Biochemist: The target is a lipocalin-like domain-containing protein from Sphingobacteriales: MKKLKTTALLAICLILITGCSSNGVEGKWQYAGGVYNGKARKAATEFLMQRTYTSDTYEAYLLEGQLEPELYNSGSYEIKGDSILITSKFSSQPSQNDNVTVAYKFKTEGDKMITSGVLPNGMVVEEHWKKVD

The starting minibinder is: MSRAEERNRRVVRHILEDMIETAEDYPELPFPKNPTDEEYDKLVDLVMEVAEKYKVDEGDDKLINEALKKFA

Here is the predicted structure of the unmutated complex.
Amino acid sequence: MKKLKTTALLAICLILITGCSSNGVEGKWQYAGGVYNGKARKAATEFLMQRTYTSDTYEAYLLEGQLEPELYNSGSYEIKGDSILITSKFSSQPSQNDNVTVAYKFKTEGDKMITSGVLPNGMVVEEHWKKVD
Amino acid sequence: MSRAEERNRRVVRHILEDMIETAEDYPELPFPKNPTDEEYDKLVDLVMEVAEKYKVDEGDDKLINEALKKFA
């Protein structure tokens, strides 16, 4: 099979690269827009949405002007291969996602991360994040 | 109004503005033309009401459609 040999070689290289890299998601990321059911949406400019990942938890904040950051969502996460499993534990507004684990595919490339998946309500999401240091 | 509610209203307002700006991508949604600030406030109120009643995320297209039906 013409593609099998190439696939095996790429898998070996990817394993070595990931073994040298850290978790890939730890740190602070800023929402940079997304695609929702195939429709693009822009990030707001008058407020920022930032998410911080620790070793096993995340916290999502809204930043607006000089106000203290406001926590609007938090929970736990787990990395399994190219997937991040997000379990929401706290939401400042009611959500169907509370205490539900949603699996997203994720990819990091430099200071950018893209997550994609399907929410429990059936919405197909792709979200773009930029690293904040 | 709580700080969290104020934040959610601003997020909902932004989503509505973005969707209305690209309304041709949502031909099934009866968006008002060039809404005034007052019309936006009314739409945000309806979206928040529908979200609380059905316990769904504010960005759900079905939730937006229900709010728009009540707006007209």

Structural biologist: All structures and effects on binding here are computed predictions, not measurements.

Biochemist: How does changing the binder's histidine 14 to aspartate and aspartate 57 to leucine affect binding?

Structural biologist: It is predicted to erode binding. In the parent, our best design so far, His14 on the first helix rests against the target's Ala44 and Phe47 and hydrogen-bonds to the backbone of Lys42 and Ala44. The binder's loop residue Asp57 only grazes target Leu119. This candidate cannot be placed reliably, so blaming the lost ring is an inference.

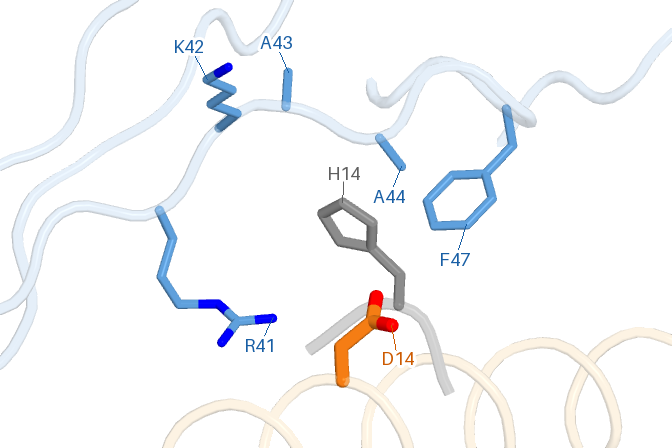
Histidine 14 to aspartate, with the old side chain gray, the new one orange, and target residues including Lys42, Ala44 and Phe47 blue. In every panel, a dashed line is a polar contact in that particular model; the text goes by what most predictions agree on, which may be fewer bonds.

Biochemist: What do arginine 7 to valine and tyrosine 26 to isoleucine do to the bound state?

Structural biologist: The modelled complex is destabilised, with no dependable arrangement. Arg7, on the first helix, lies against the target's Leu62, Glu70 and Tyr72, forming a salt bridge to Glu70 and a hydrogen bond to Ser92. Tyr26, in a binder loop, leans on target Lys39. Both replacements are shorter and nonpolar, and either could be responsible.

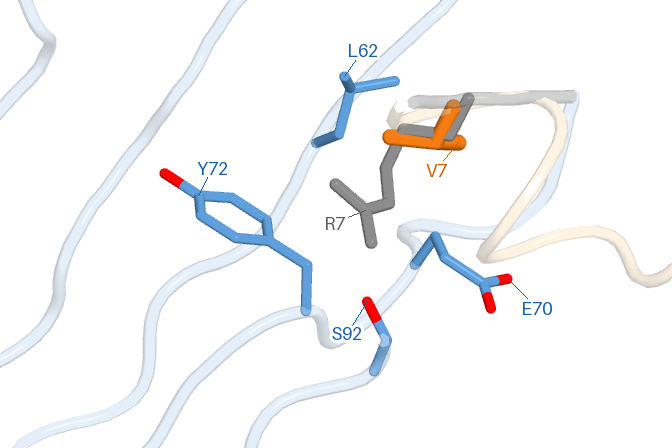
Arginine 7 to valine, beside target Leu62, Glu70, Tyr72 and Ser92.

Biochemist: Does the binder do better with glutamate 58 to serine and aspartate 60 to leucine?

Structural biologist: No, predicted binding is worse, and the placement is uncertain. Both are loop positions: the parent's Glu58 brushes target Gln93, and Asp60 hydrogen-bonds to target Asn121. A leucine side chain cannot make that bond, which may contribute.

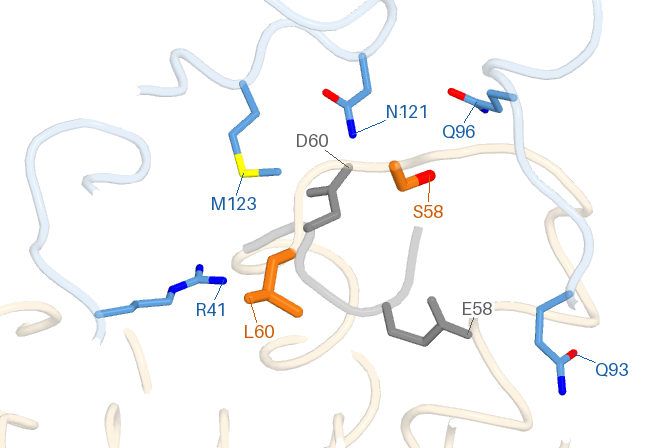
Aspartate 60 to leucine and glutamate 58 to serine, overlaid on the parent's pose, with target Gln93 and Asn121.

Biochemist: Would arginine 7 to asparagine with glutamate 58 to isoleucine be worth keeping?

Structural biologist: No, binding is expected to decline. Asparagine lacks the charge and reach that Arg7 brings to target Glu70 and Leu62, which plausibly matters more than Glu58's faint contact. Without a trustworthy structure, the new contacts are unknown.

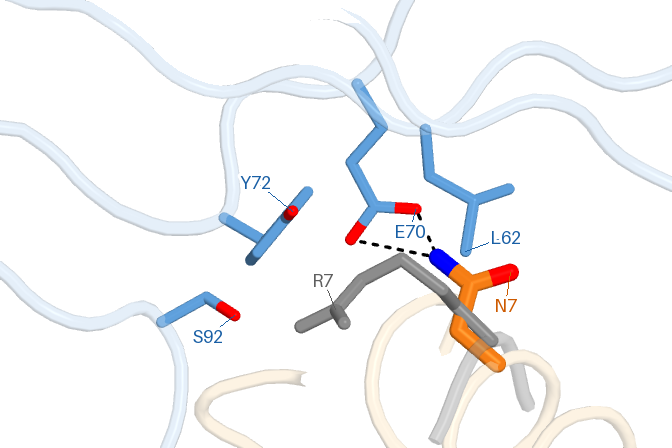
Arginine 7 to asparagine, with target Leu62, Glu70, Tyr72 and Ser92.

Biochemist: What's the likely effect of glutamate 21 to asparagine and aspartate 25 to proline?

Structural biologist: A predicted loss in binding, with no clear docking position. Glu21, on the first helix, pairs with target Lys42, while the loop's Asp25 rests on target Lys39 and hydrogen-bonds to it through its own backbone. Asparagine removes the pairing charge, and proline may reshape the loop.

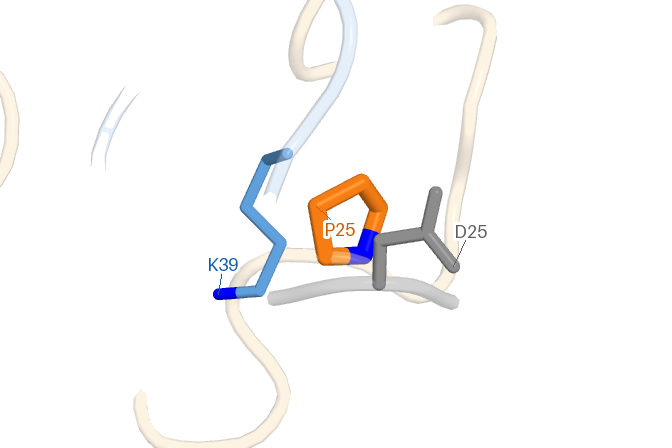
Aspartate 25 to proline, overlaid on the parent's pose, beside target Lys39.

Biochemist: How does binding change with isoleucine 15 to valine and aspartate 60 to lysine?

Structural biologist: It weakens in the prediction, and the complex is poorly defined. Ile15, on the first helix, hardly reaches target Arg41. Lysine reverses the charge where Asp60 bonds to target Asn121, which may suit this basic region badly, though valine could also unsettle the helix.

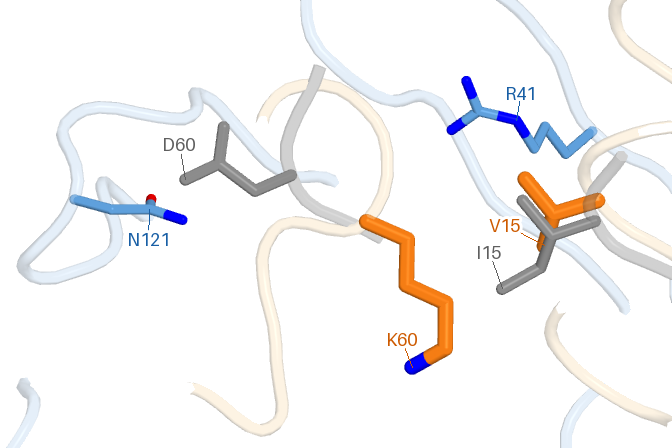
Aspartate 60 to lysine and isoleucine 15 to valine, with target Arg41 and Asn121.

Biochemist: How would you characterise the bound state with tyrosine 26 to aspartate and glutamate 28 to glutamine?

Structural biologist: It is predicted to be less stable. In the parent's loop, Tyr26 lies against target Lys39 and Glu28 skims it. No reliable geometry emerges, but the outcome hints that a negative charge at 26 cannot stand in for the ring, even beside a lysine.

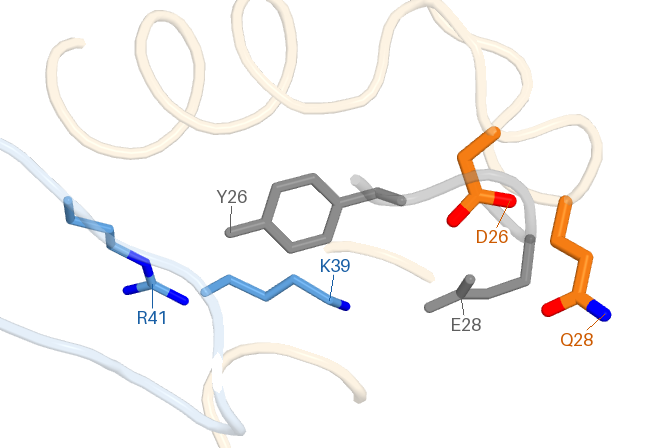
Tyrosine 26 to aspartate and glutamate 28 to glutamine, overlaid on the parent's pose, with target Lys39 and Arg41.

Biochemist: Is binding better with aspartate 61 to glutamate and asparagine 65 to alanine?

Structural biologist: Yes, it is predicted to be better, and this candidate becomes the parent. On the third helix, Asp61 forms a salt bridge with target Arg41, whereas the longer Glu61 pairs with target Lys39. Position 65 has no lasting target contact before or after, although alanine generally favours helices. Either replacement could supply the gain.

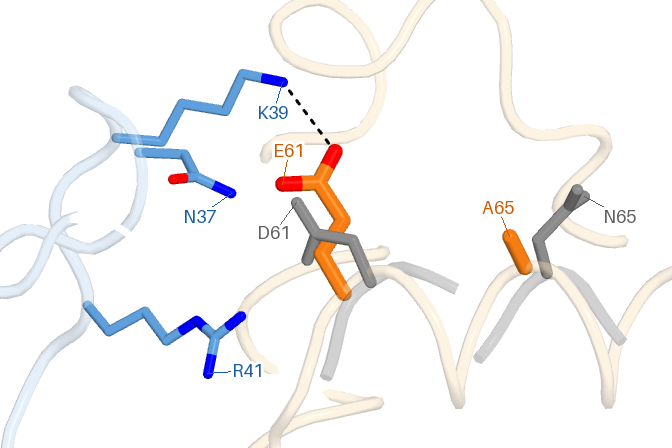
Aspartate 61 to glutamate and asparagine 65 to alanine, with target Asn37, Lys39 and Arg41.

Biochemist: Are asparagine 8 to arginine and histidine 14 to tyrosine worth adopting?

Structural biologist: Not especially; computed binding barely changes, so the parent stays. On the first helix, Arg8 keeps Asn8's hydrogen bond to target Gln93 and adds packing there. Tyr14 preserves histidine's contacts with target Lys42, Ala44 and Phe47 while spreading onto Arg41 and Ala43. Binder Asp18 gains a salt bridge to Arg41, but Ala4 and Arg10 lose their packing against target Ser92 and Phe47, respectively, perhaps cancelling the gains.

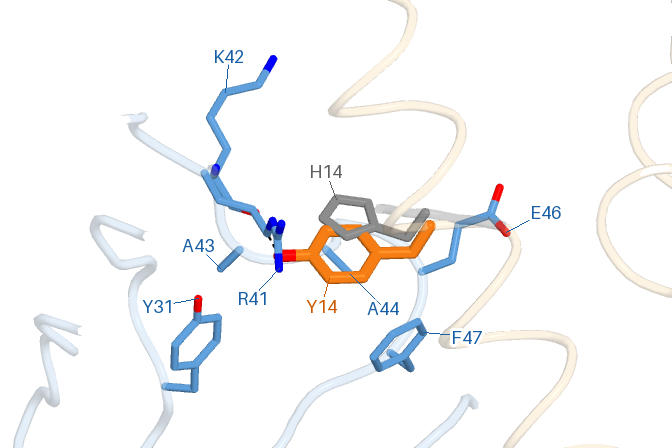
Histidine 14 to tyrosine, among target Arg41, Lys42, Ala43, Ala44 and Phe47.

Biochemist: What should I expect from histidine 14 to valine and methionine 19 to tryptophan?

Structural biologist: A large predicted loss in binding, leaving no credible placement. Valine lacks the ring that histidine and tyrosine both lay against target Ala44 and Phe47. Met19, also on the first helix, has no persistent target contact, but tryptophan's bulk could cause trouble of its own.

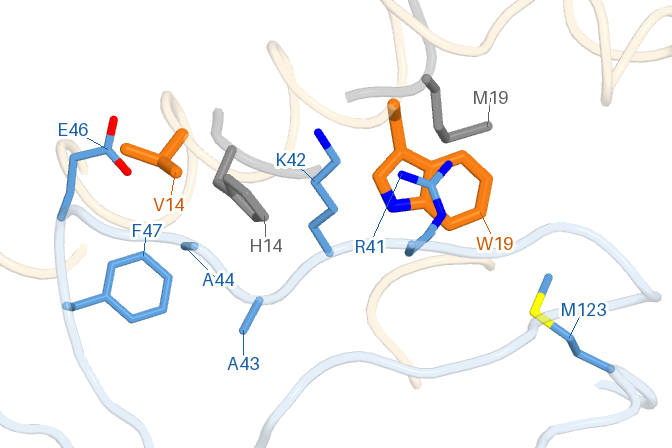
Histidine 14 to valine and methionine 19 to tryptophan, with target Arg41, Lys42, Ala44 and Phe47.

Biochemist: Briefly, how do valine 56 to alanine and glutamate 58 to tyrosine change binding?

Structural biologist: They boost predicted binding greatly, and both pass into the new parent. Where Glu58 only brushes target Gln93, Tyr58 settles against Gln93 and Pro94, and aromatic rings often pack well against proline. In the same loop, Val56 has no consistent contact, while Ala56 just reaches Pro94. The binder also shifts: its Asn8 trades a hydrogen bond with Gln93 for one with target Ser92's backbone, and Asp25 comes to rest on target Lys39. Tyrosine is a tempting explanation, but the gain belongs to the pair.

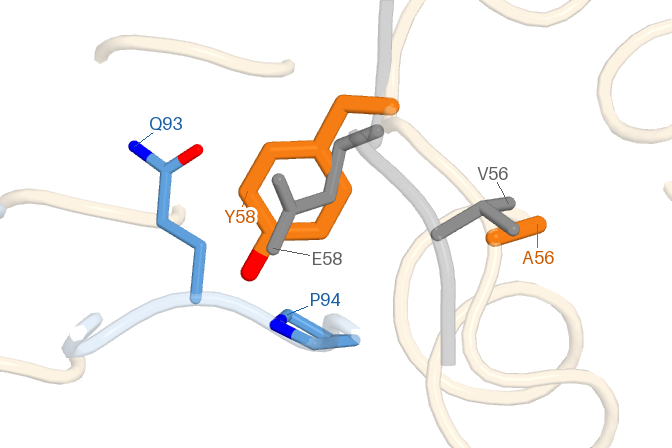
Glutamate 58 to tyrosine and valine 56 to alanine, beside target Gln93 and Pro94.

Biochemist: What impact do arginine 7 to leucine and asparagine 8 to arginine have on the bound state?

Structural biologist: Its predicted stability is about the same, so neither is kept. Leu7 gives up the salt bridge to target Glu70 but still lies against Leu62 and Glu70, and adds Glu64. Arg8 exchanges the bond to target Ser92 for packing on Gln93. Binder Lys55 now meets target Pro94 and Ser95, while Tyr58 leaves Pro94. The charge at position 7 appears dispensable here.

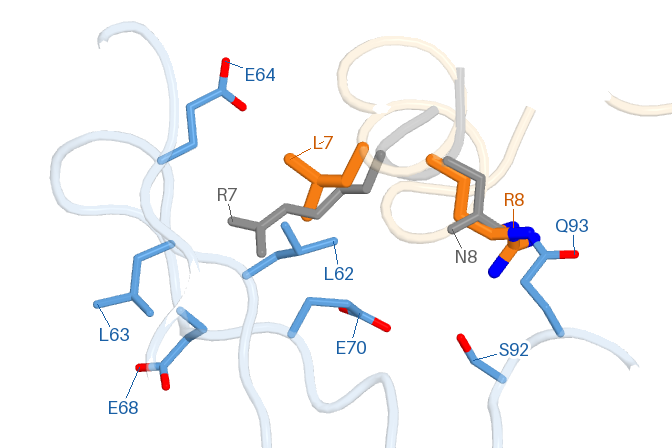
Arginine 7 to leucine and asparagine 8 to arginine, with target Leu62, Glu64, Glu70, Ser92 and Gln93.

Biochemist: Does it bind better with glutamate 21 to leucine and glutamate 52 to methionine?

Structural biologist: No, far worse in the prediction. Glu21's salt bridge to target Lys42 disappears, and Leu21 finds no stable partner. Binder Arg10 also comes away from target Phe47. Position 52, on the second helix, only grazes target Pro94 with either side chain, so the missing salt bridge is the likelier cause.

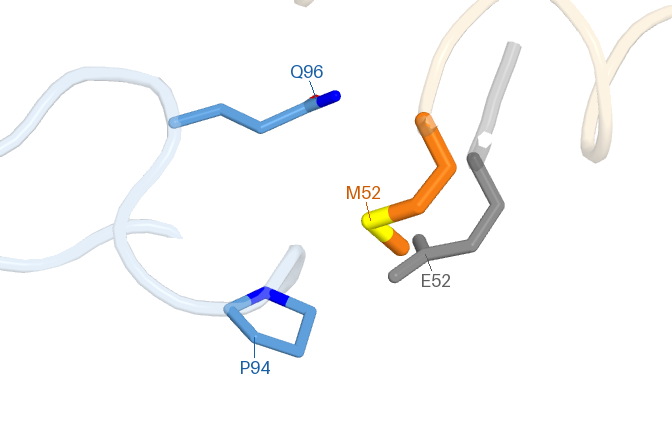
Glutamate 52 to methionine, with target Pro94 and Gln96.

Biochemist: Would you keep arginine 7 to isoleucine with arginine 10 to lysine?

Structural biologist: Yes, modelled binding improves, making this candidate the parent. Ile7 stays against target Leu62 and Glu70 without the salt bridge. One helical turn along, Lys10 retains arginine's packing on target Phe47 and Glu64 and its salt bridge to Glu64. Binder Arg3 gains a salt bridge to Glu64 and loses a hydrogen bond to target Glu68's backbone. These modest differences don't clearly explain the improvement.

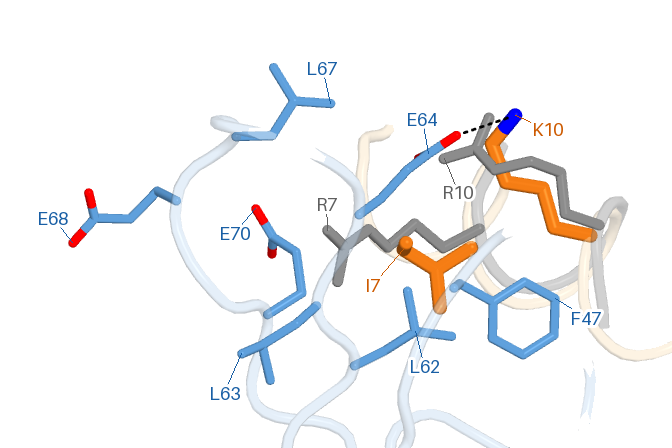
Arginine 7 to isoleucine and arginine 10 to lysine, with target Phe47, Leu62, Glu64 and Glu70.

Biochemist: What's likely to follow from isoleucine 7 to tryptophan and methionine 19 to glutamate?

Structural biologist: A loss in predicted binding, despite new contacts. Trp7 extends beyond target Leu62 and Glu70 to Phe47, Leu63 and Glu64. Met19 scarcely meets target Arg41, whereas Glu19 forms salt bridges with both Arg41 and Lys39. However, binder Arg3 loses its bridge to Glu64 and its packing on Glu70, and Lys10 no longer rests on Glu64. The large ring may be displacing useful neighbours.

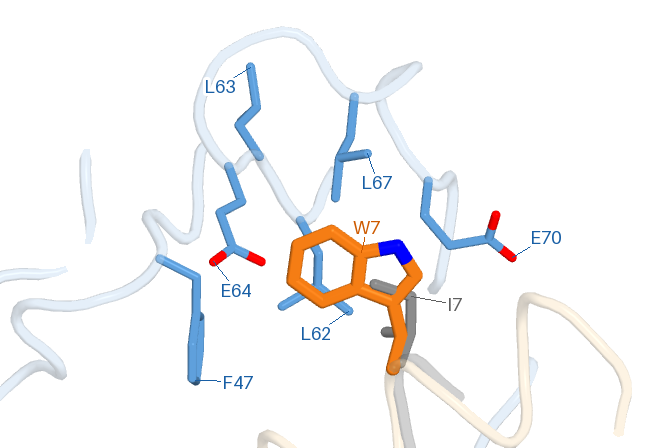
Isoleucine 7 to tryptophan, among target Phe47, Leu62, Leu63, Glu64 and Glu70.

Biochemist: How is binding affected by isoleucine 7 to histidine and methionine 19 to tyrosine?

Structural biologist: It is predicted to erode sharply. His7 meets target Leu62 and Glu70 as isoleucine does, and Tyr19, like methionine, only skims target Arg41. The cost may lie elsewhere: binder Arg3 regains its bond to target Glu68's backbone but loses the Glu64 salt bridge and Glu70 packing, and binder Glu61 loses its bridge to target Lys39.

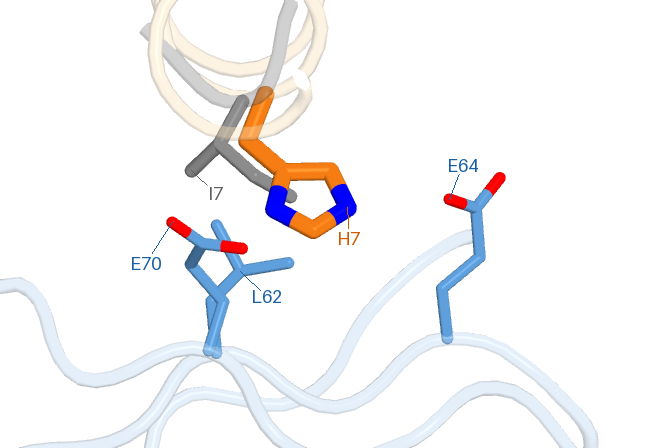
Isoleucine 7 to histidine, beside target Leu62, Glu64 and Glu70.

Biochemist: Which candidate comes out best overall?

Structural biologist: The one combining Ile7, Lys10, Ala56, Tyr58, Glu61 and Ala65. It is predicted to bind far better than the starting design, with a confidently modelled interface: MSRAEEINRKVVRHILEDMIETAEDYPELPFPKNPTDEEYDKLVDLVMEVAEKYKADYGDEKLIAEALKKFA

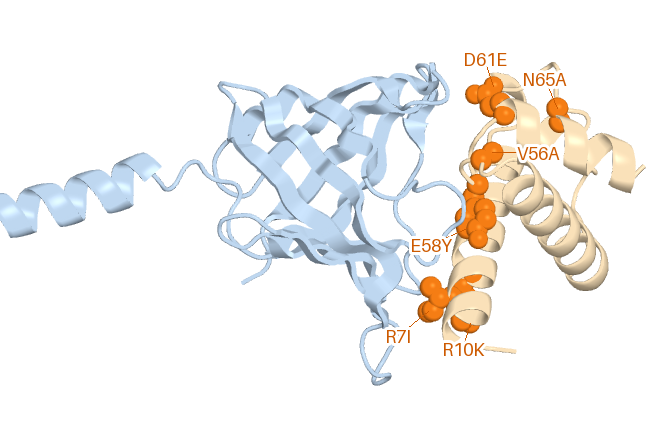
The whole final complex, with the target pale blue, the binder pale orange and side chains that differ from the start as orange spheres.

Biochemist: So what does this target want from a binder?

Structural biologist: The predictions favour matching its two charged patches. Basic residues at binder positions 3 and 10 serve the target's Glu64 and Glu70 patch, while acids at 18, 21 and 61 meet target Arg41, Lys42 and Lys39, respectively. For packing, they favour a medium-sized aliphatic residue such as isoleucine at 7 against target Leu62, Val11 and a ring at 14 against target Phe47, Tyr26 against target Lys39 and Arg41, and Tyr58, accompanied by Ala56, against target Gln93 and Pro94. Binder Asn8, Asp57 and Asp60 add hydrogen bonds to target Ser92, Ser95 and Asn121.

Because the replacements come in pairs, single-position preferences remain inferences. Still, the predictions argue against removing the rings at 14 and 26 or the acids at 21 and 60, putting aromatic residues at 7 or 19, and adding contacts at the expense of existing ones around target Glu64 and Glu70.